Designing a nanobody against micrococcal nuclease

The target is a micrococcal nuclease from Flavobacterium, or possibly one domain of it. The site in question combines helix, loop and strand, with aromatic side chains lying among charged ones.

Target sequence: MKKNLLLLFLVFASVVSAQEATPTIENINSFEGKTITICEKVTGVHETKGENVILNFGKAYPNNAFSIIIFKRDREKFSYNPLEFLNEKTICITGTVIMYKGKPEIVIKYESEIVIK

Starting nanobody sequence: QVQLVETGGGLVQAGGSLRLSCAASGNTFNIKVMGWYRQAPGKQRELVAAIINGTIEVYADSVQGRFTISRDNAKNAVYLQMNSLTPEDTAVYFCNAVKKDDYPDAKVEYYWGQGTQVTVSS

In silico complex, binder last:
Amino acid sequence: MKKNLLLLFLVFASVVSAQEATPTIENINSFEGKTITICEKVTGVHETKGENVILNFGKAYPNNAFSIIIFKRDREKFSYNPLEFLNEKTICITGTVIMYKGKPEIVIKYESEIVIK
Amino acid sequence: QVQLVETGGGLVQAGGSLRLSCAASGNTFNIKVMGWYRQAPGKQRELVAAIINGTIEVYADSVQGRFTISRDNAKNAVYLQMNSLTPEDTAVYFCNAVKKDDYPDAKVEYYWGQGTQVTVSS
């Protein structure tokens, strides 16, 4: 009876442990399709020709670990200019990880999805 | 409408200090951001410092550690303490306030003061 109960505990413990990895710049590729919160320092900012805002994280572009994008239509609803306010700041981002041109990307629609530390 | 009035500008020697003040009046409900921008002759207006939601302070890299922003919520006022001033800080300083209601698609309204001159002599 003790041995059978221990086996059940080990099975449940390993499942729980596998689900608790914290998103980081080192492991973000494994979160494709998942909604996560990740906190990292912005290492570069860029405005596209279409006036979208891209924030890069990790190494400098083109070797960055991931990006977020704020489309022009959503950027216009921010109470601050992300190009001026967010460069070199540590921010927490909540959103769904997609793959774009082989790199993780998070589309941000709302100012509340970014928390400035 | 919101009206912003800046005070505290002037002439100061390099290494000196100034304190700018900005008071907001009128319909001040839902002011989410208050802050300071500056514009030197021949340059674009740039962010200096801002307070988001009365608590989160943001600084331009060029002023980090030298300037301090603060807000008095009861007076709807924002202040900029400027220490260790250099001639490169010479500019017109503008107070800014941004109103936005607390829902995702709320209209964003920007308000600007008239500006106050800060001149730092070497």

None of these binders has been made or tested, so all structures and outcomes are computed. Residues are numbered sequentially along each chain, without an antibody numbering scheme.

At the start, the binder's CDR1 loop meets target Ser79 and Glu111, CDR2 covers target Tyr80, Phe85 and Ile116, and CDR3 reaches target Lys77 and Tyr110. Each candidate places mutations in the current lead, the best binder so far.

1. Y59I/V108I changes binder Tyr59 in CDR2, which has a backbone hydrogen bond to target Lys89, and Val108 in CDR3, which rests on target Lys77. Predicted binding worsens sharply, and the starting design stays. No reliable complex emerges, so neither the lost ring nor the added bulk can be singled out.

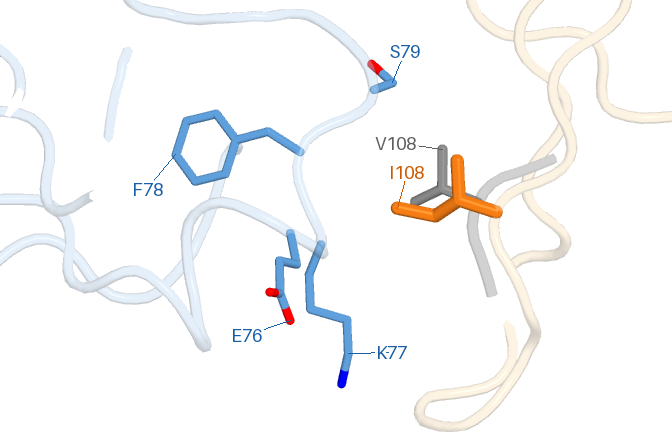
V108I overlaid on the earlier pose near target Glu76, Lys77, Phe78 and Ser79, with the old side chain gray, the new one orange and target residues blue. In every panel, a dashed line is a polar contact in that particular model; some don't hold up in repeat predictions, and the text doesn't count them.

2. D101E/Y110K alters CDR3, where binder Asp101 has no lasting contact and binder Tyr110 hydrogen-bonds to the backbone of target Phe78. The predicted effect is favorable, and this candidate becomes the current lead. Neither new side chain engages the target steadily, so the contacts leave the gain unexplained.

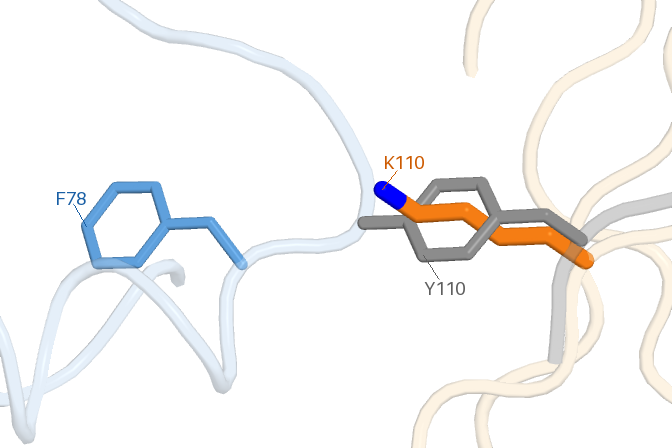
The binder's Y110K mutation beside target Phe78.

3. Y59F/K100S changes binder Tyr59, now just grazing target Lys89, and CDR3's Lys100, which bonds to the target's Lys77 backbone, lies against Ser79 and forms a salt bridge with Glu111. Modelled binding is far worse than that of the current lead. The binder cannot be placed with confidence. Serine lacks lysine's reach and charge, a plausible cause, though the missing tyrosine hydroxyl may contribute.

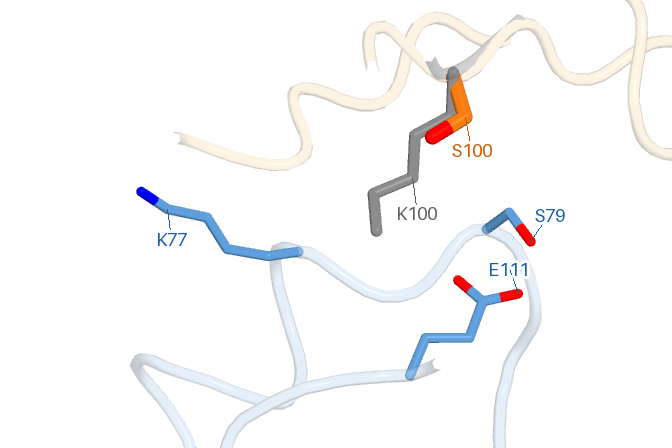
K100S superimposed on the earlier pose, with target Lys77, Ser79 and Glu111.

4. K32R/I52L/Y103E spans all three CDRs. Binder Lys32 pairs with target Glu111, Ile52 sits on target Tyr80 and Phe85, and binder Tyr103 has no steady partner. Versus the current lead, this variant is predicted to be the stronger binder, and it takes over. Arg32 keeps the salt bridge and adds target Ser79, Leu52 covers the same rings, and Glu103 stays free. Binder Ile56 replaces Leu47 on target Phe85, while Lys100 loses its bridge to target Glu111. A better fit on the rings may help, but the three mutations share the result.

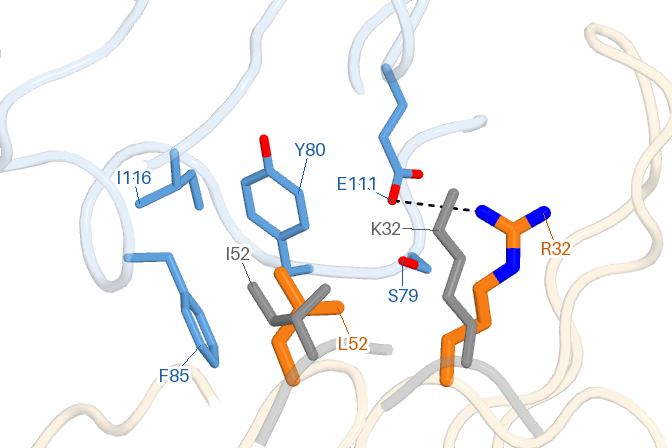
I52L and K32R with target Ser79, Tyr80, Phe85, Glu111 and Ile116.

5. L52P/V98F replaces binder Leu52, on target Tyr80 and Phe85, and CDR3's Val98, on target Ser79. Placed in the current lead, the pair shifts predicted binding very unfavorably. No dependable pose is found. Proline may distort CDR2, or phenylalanine may crowd the target loop.

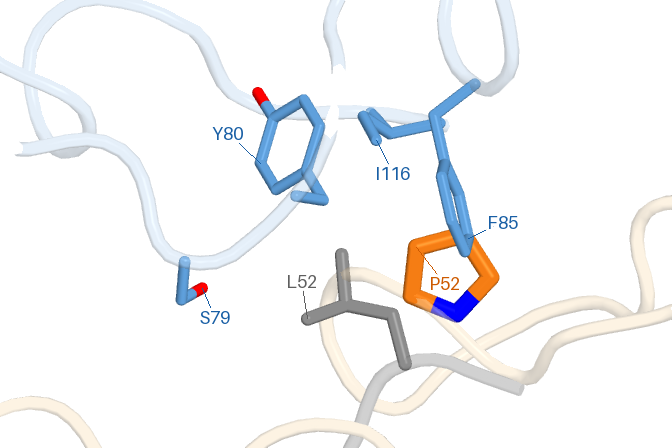
L52P laid over the earlier pose, near target Ser79, Tyr80, Phe85 and Ile116.

6. V33H/L52A/P104K changes CDR1's Val33, against target Ser79 and Tyr80, Leu52, on the two target rings, and CDR3's Pro104, against target Tyr110. Computed binding worsens greatly. His33 hydrogen-bonds to the backbone of target Ser79, but Ala52 loses steady contact and Lys104 only brushes target Tyr110. The salt bridge from binder Asp105 to target Lys77 also goes. The new hydrogen bond probably cannot repay these losses.

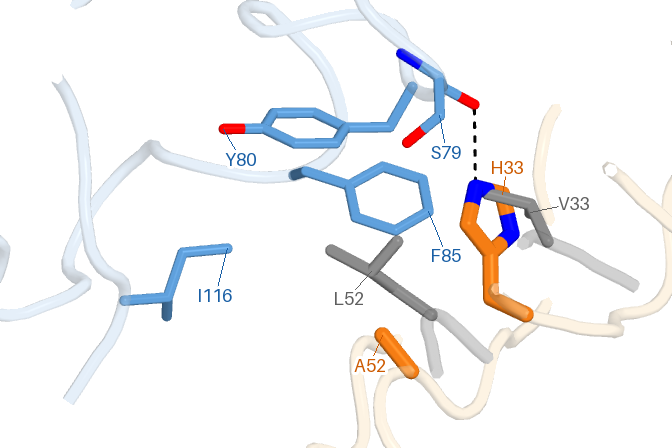
V33H and L52A with target Ser79, Tyr80, Phe85 and Ile116.

7. R32K restores lysine where binder Arg32 touches target Ser79 and pairs with target Glu111. The prediction shows essentially no effect, and the current lead keeps arginine. Lys32 holds the serine contact without the salt bridge, which suggests that the bridge matters little and that K32R was not the main gain in candidate 4.

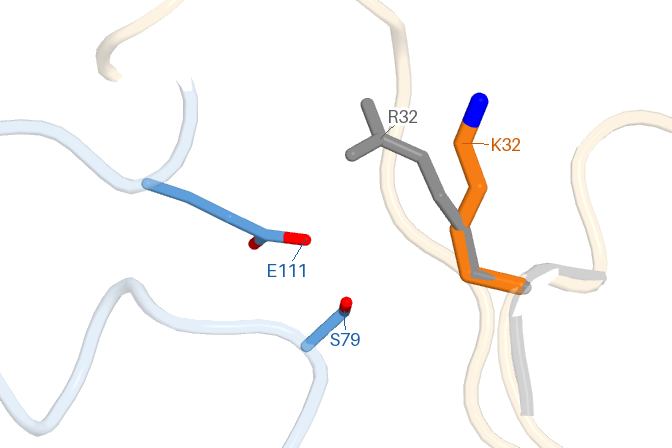
R32K beside target Ser79 and Glu111.

8. L52Y/P104Y/D105I replaces binder Leu52, on target Tyr80 and Phe85, Pro104, on target Tyr110, and Asp105, paired with target Lys77. Expected binding is much worse than that of the current lead, with no trustworthy pose. Two bulky rings may fit poorly and isoleucine cannot form a salt bridge, but these effects are not separable.

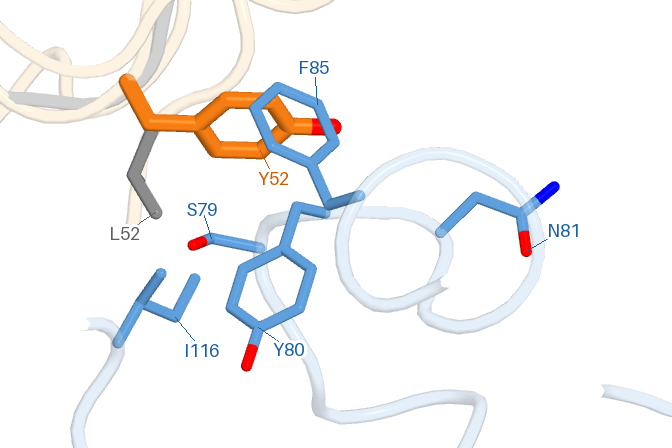
L52Y set on the earlier pose, with target Ser79, Tyr80, Asn81, Phe85 and Ile116.

9. P104V changes only the binder proline that lies against target Tyr110. Versus the current lead, this variant is predicted to be the weaker binder. Valine still meets the ring, and binder Lys100 regains its bridge to target Glu111, so lost contacts are not the explanation. Proline restricts the backbone and may hold CDR3 in a useful shape.

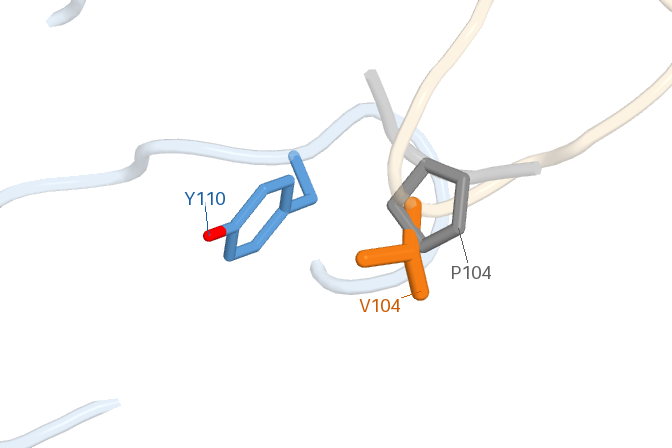
P104V next to target Tyr110.

10. K100I replaces binder Lys100, which hydrogen-bonds to the backbone of target Lys77 and rests on target Ser79. In the current lead, it shifts modelled binding very unfavorably. Isoleucine keeps the serine contact but loses the hydrogen bond, and binder Asp105 no longer pairs with target Lys77. A long, flexible side chain with a charged tip probably suits this polar stretch better than a branched hydrocarbon.

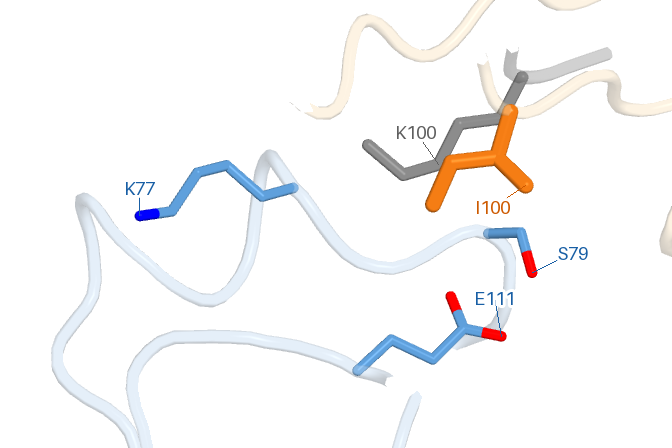
K100I with target Lys77, Ser79 and Glu111.

11. I51L/L52V/D105P changes CDR2's Ile51, which skims target Phe85, Leu52, on target Tyr80 and Phe85, and Asp105, the partner of target Lys77. Predicted binding worsens. Leu51 and Pro105 make no steady contact, Val52 reaches only target Phe85, and binder Pro104 leaves target Tyr110. Thinner cover of the rings and the missing Asp105 salt bridge could both contribute.

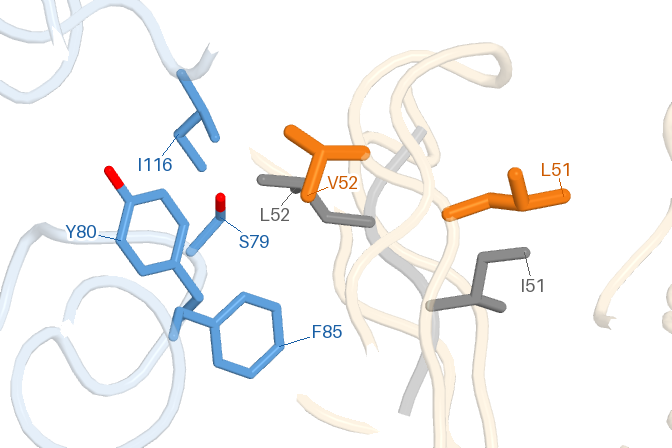
L52V and I51L near target Ser79, Tyr80, Phe85 and Ile116.

12. I51G/L52F/P104Q again changes binder Ile51, at the edge of target Phe85, and Leu52, on both target rings, along with Pro104, on target Tyr110. The computed effect is strongly unfavorable. Gly51 has no stable contact, Phe52 meets target Tyr80 and Ile116 but misses Phe85, and Gln104 trades the tyrosine for a hydrogen bond to target Ser112. Binder Ile56 also leaves target Phe85, so the loss may reflect poorer packing there, a looser backbone, or both.

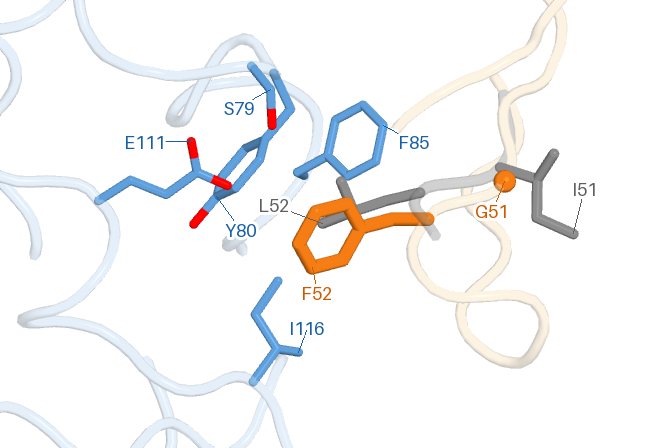
L52F and I51G with target Ser79, Tyr80, Phe85, Glu111 and Ile116.

13. V98L lengthens binder Val98, which sits against target Ser79. Predicted binding is better than that of the current lead, and the mutation is carried forward. Leu98 lightly touches target Ser79, Tyr80 and Asn81. Hydrogen bonds appear from framework Tyr37 to target Glu84 and from binder Asp105 to target Tyr110. Binder Lys100 now lies against target Lys77 without the backbone bond, Val108 leaves that lysine, and Arg32 loses its salt bridge. The benefit probably comes from a resettling of the interface, since leucine's own contacts are slight.

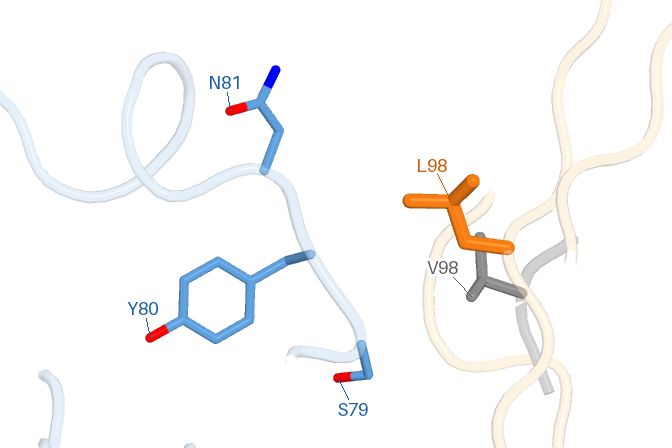
V98L beside target Ser79, Tyr80 and Asn81.

14. V58D/A106Q changes CDR2's Val58, on target Phe85, and CDR3's Ala106, in glancing contact with target Glu76 and Lys77. Versus the current lead, this variant is expected to be by far the weaker binder, and its placement is uncertain. Burying a carboxylate against a phenyl ring is costly, which makes Asp58 a suspect, although Gln106 is not excluded.

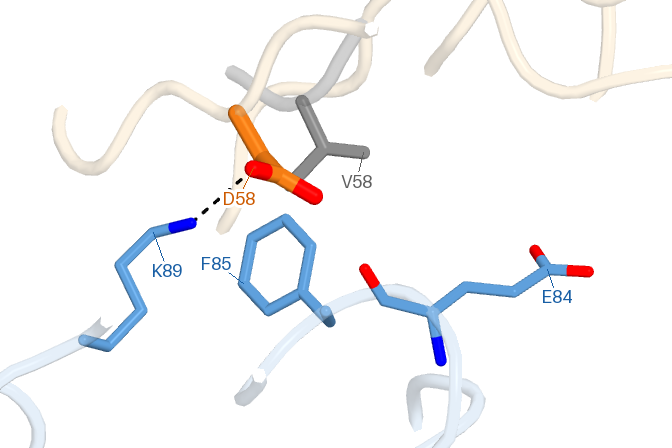
V58D with target Glu84, Phe85 and Lys89.

15. L52I returns binder Leu52, on target Tyr80 and Phe85, to its starting identity. Placed in the current lead, it shifts predicted binding very unfavorably. Ile52 still touches both rings, but binder Leu47 replaces Ile56 on target Phe85, and CDR3 loses packing on target Tyr110 and Glu76. Binder Glu57 gains a backbone bond to target Lys89. Isoleucine branches closer to the backbone than leucine, which may change how the whole binder sits.

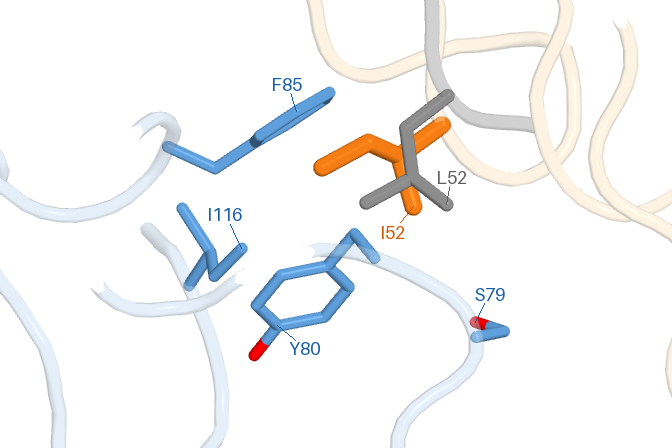
L52I among target Ser79, Tyr80, Phe85 and Ile116.

16. L52I/K100L/P104L changes binder Leu52, on the two target rings, Lys100, along target Lys77, Phe78 and Ser79, and Pro104, on target Tyr110. Modelled binding worsens severely, and no convincing complex forms. Each position has already proved sensitive to a single mutation, so all three may contribute.

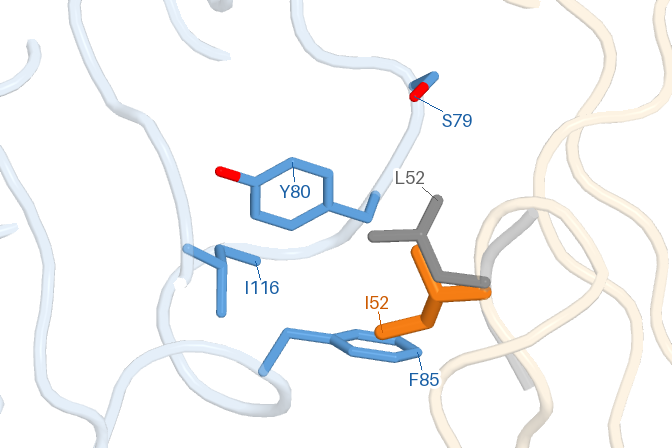
L52I overlaid on the earlier pose, with target Ser79, Tyr80, Phe85 and Ile116.

17. L52M/K100A replaces binder Leu52, on target Tyr80 and Phe85, and Lys100, along target Lys77 to Ser79. The predicted effect is highly unfavorable, with no reliable pose to inspect. Alanine is probably too short to follow that stretch, and flexible methionine may fit the rings less snugly, but neither is tested alone.

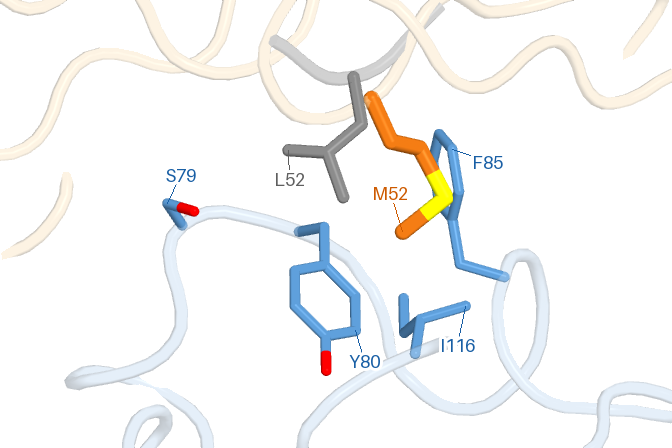
L52M superimposed on the earlier pose, near target Ser79, Tyr80, Phe85 and Ile116.

18. R32Y replaces binder Arg32, which rests on target Ser79. Computed binding is far worse than that of the current lead, and the pose is unresolved. Since lysine served about as well as arginine earlier, this position seems to prefer a flexible, positive side chain to a rigid, neutral ring.

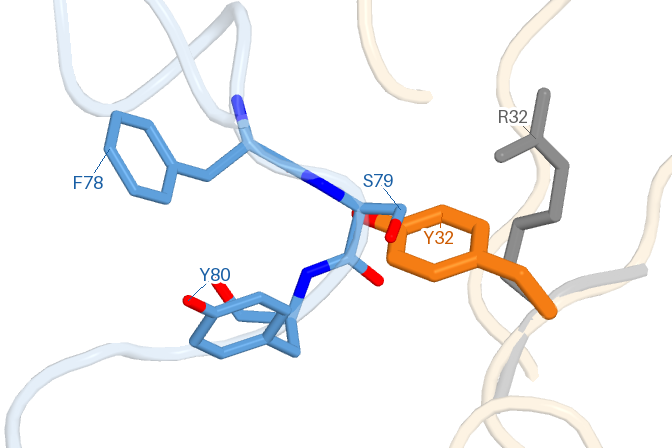
R32Y laid over the earlier pose, with target Phe78, Ser79 and Tyr80.

The best design overall is candidate 13, which carries K32R/I52L/V98L/D101E/Y103E/Y110K. It is predicted to bind far better than the starting nanobody, and its interface is modelled with confidence.

Final sequence: QVQLVETGGGLVQAGGSLRLSCAASGNTFNIRVMGWYRQAPGKQRELVAAILNGTIEVYADSVQGRFTISRDNAKNAVYLQMNSLTPEDTAVYFCNALKKEDEPDAKVEKYWGQGTQVTVSS

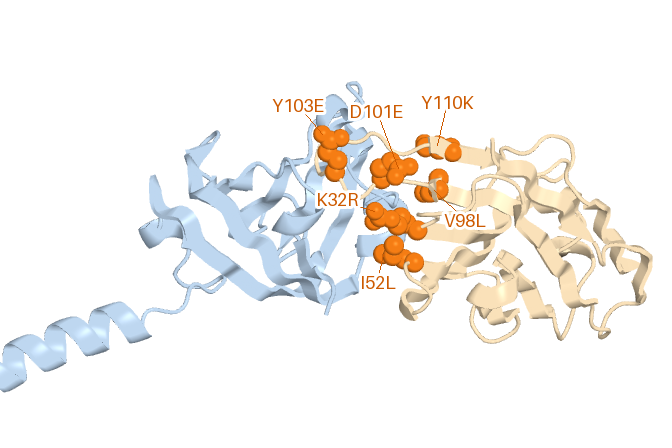
The final complex, with the target pale blue, the binder pale orange and side chains that differ from the start as orange spheres.

The predictions favor a binder that covers target Tyr80 and Phe85 with aliphatic side chains, here Val33, Ala50, Leu52, Ile56 and Val58. Shape matters at binder position 52, where even isoleucine is a poor substitute for leucine. Leucine is also preferred to valine at binder position 98, and framework Tyr37 and Leu47 meet target Glu84.

Around that patch, the predictions favor long, positive side chains near target Ser79: lysine at binder position 100, and arginine or lysine at 32. Binder Pro104 suits target Tyr110. Binder Asp105 links target Lys77 and Tyr110, while binder Lys107 and Val108 hold target Glu76, though no single mutation tests these three.

The clearest binder mutations to avoid are L52I, K100I, R32Y and, less severely, P104V, each of which weakens predicted binding alone. Other replacements at position 52 and a negative charge at 58 also look unpromising, but that evidence comes only from combined mutations.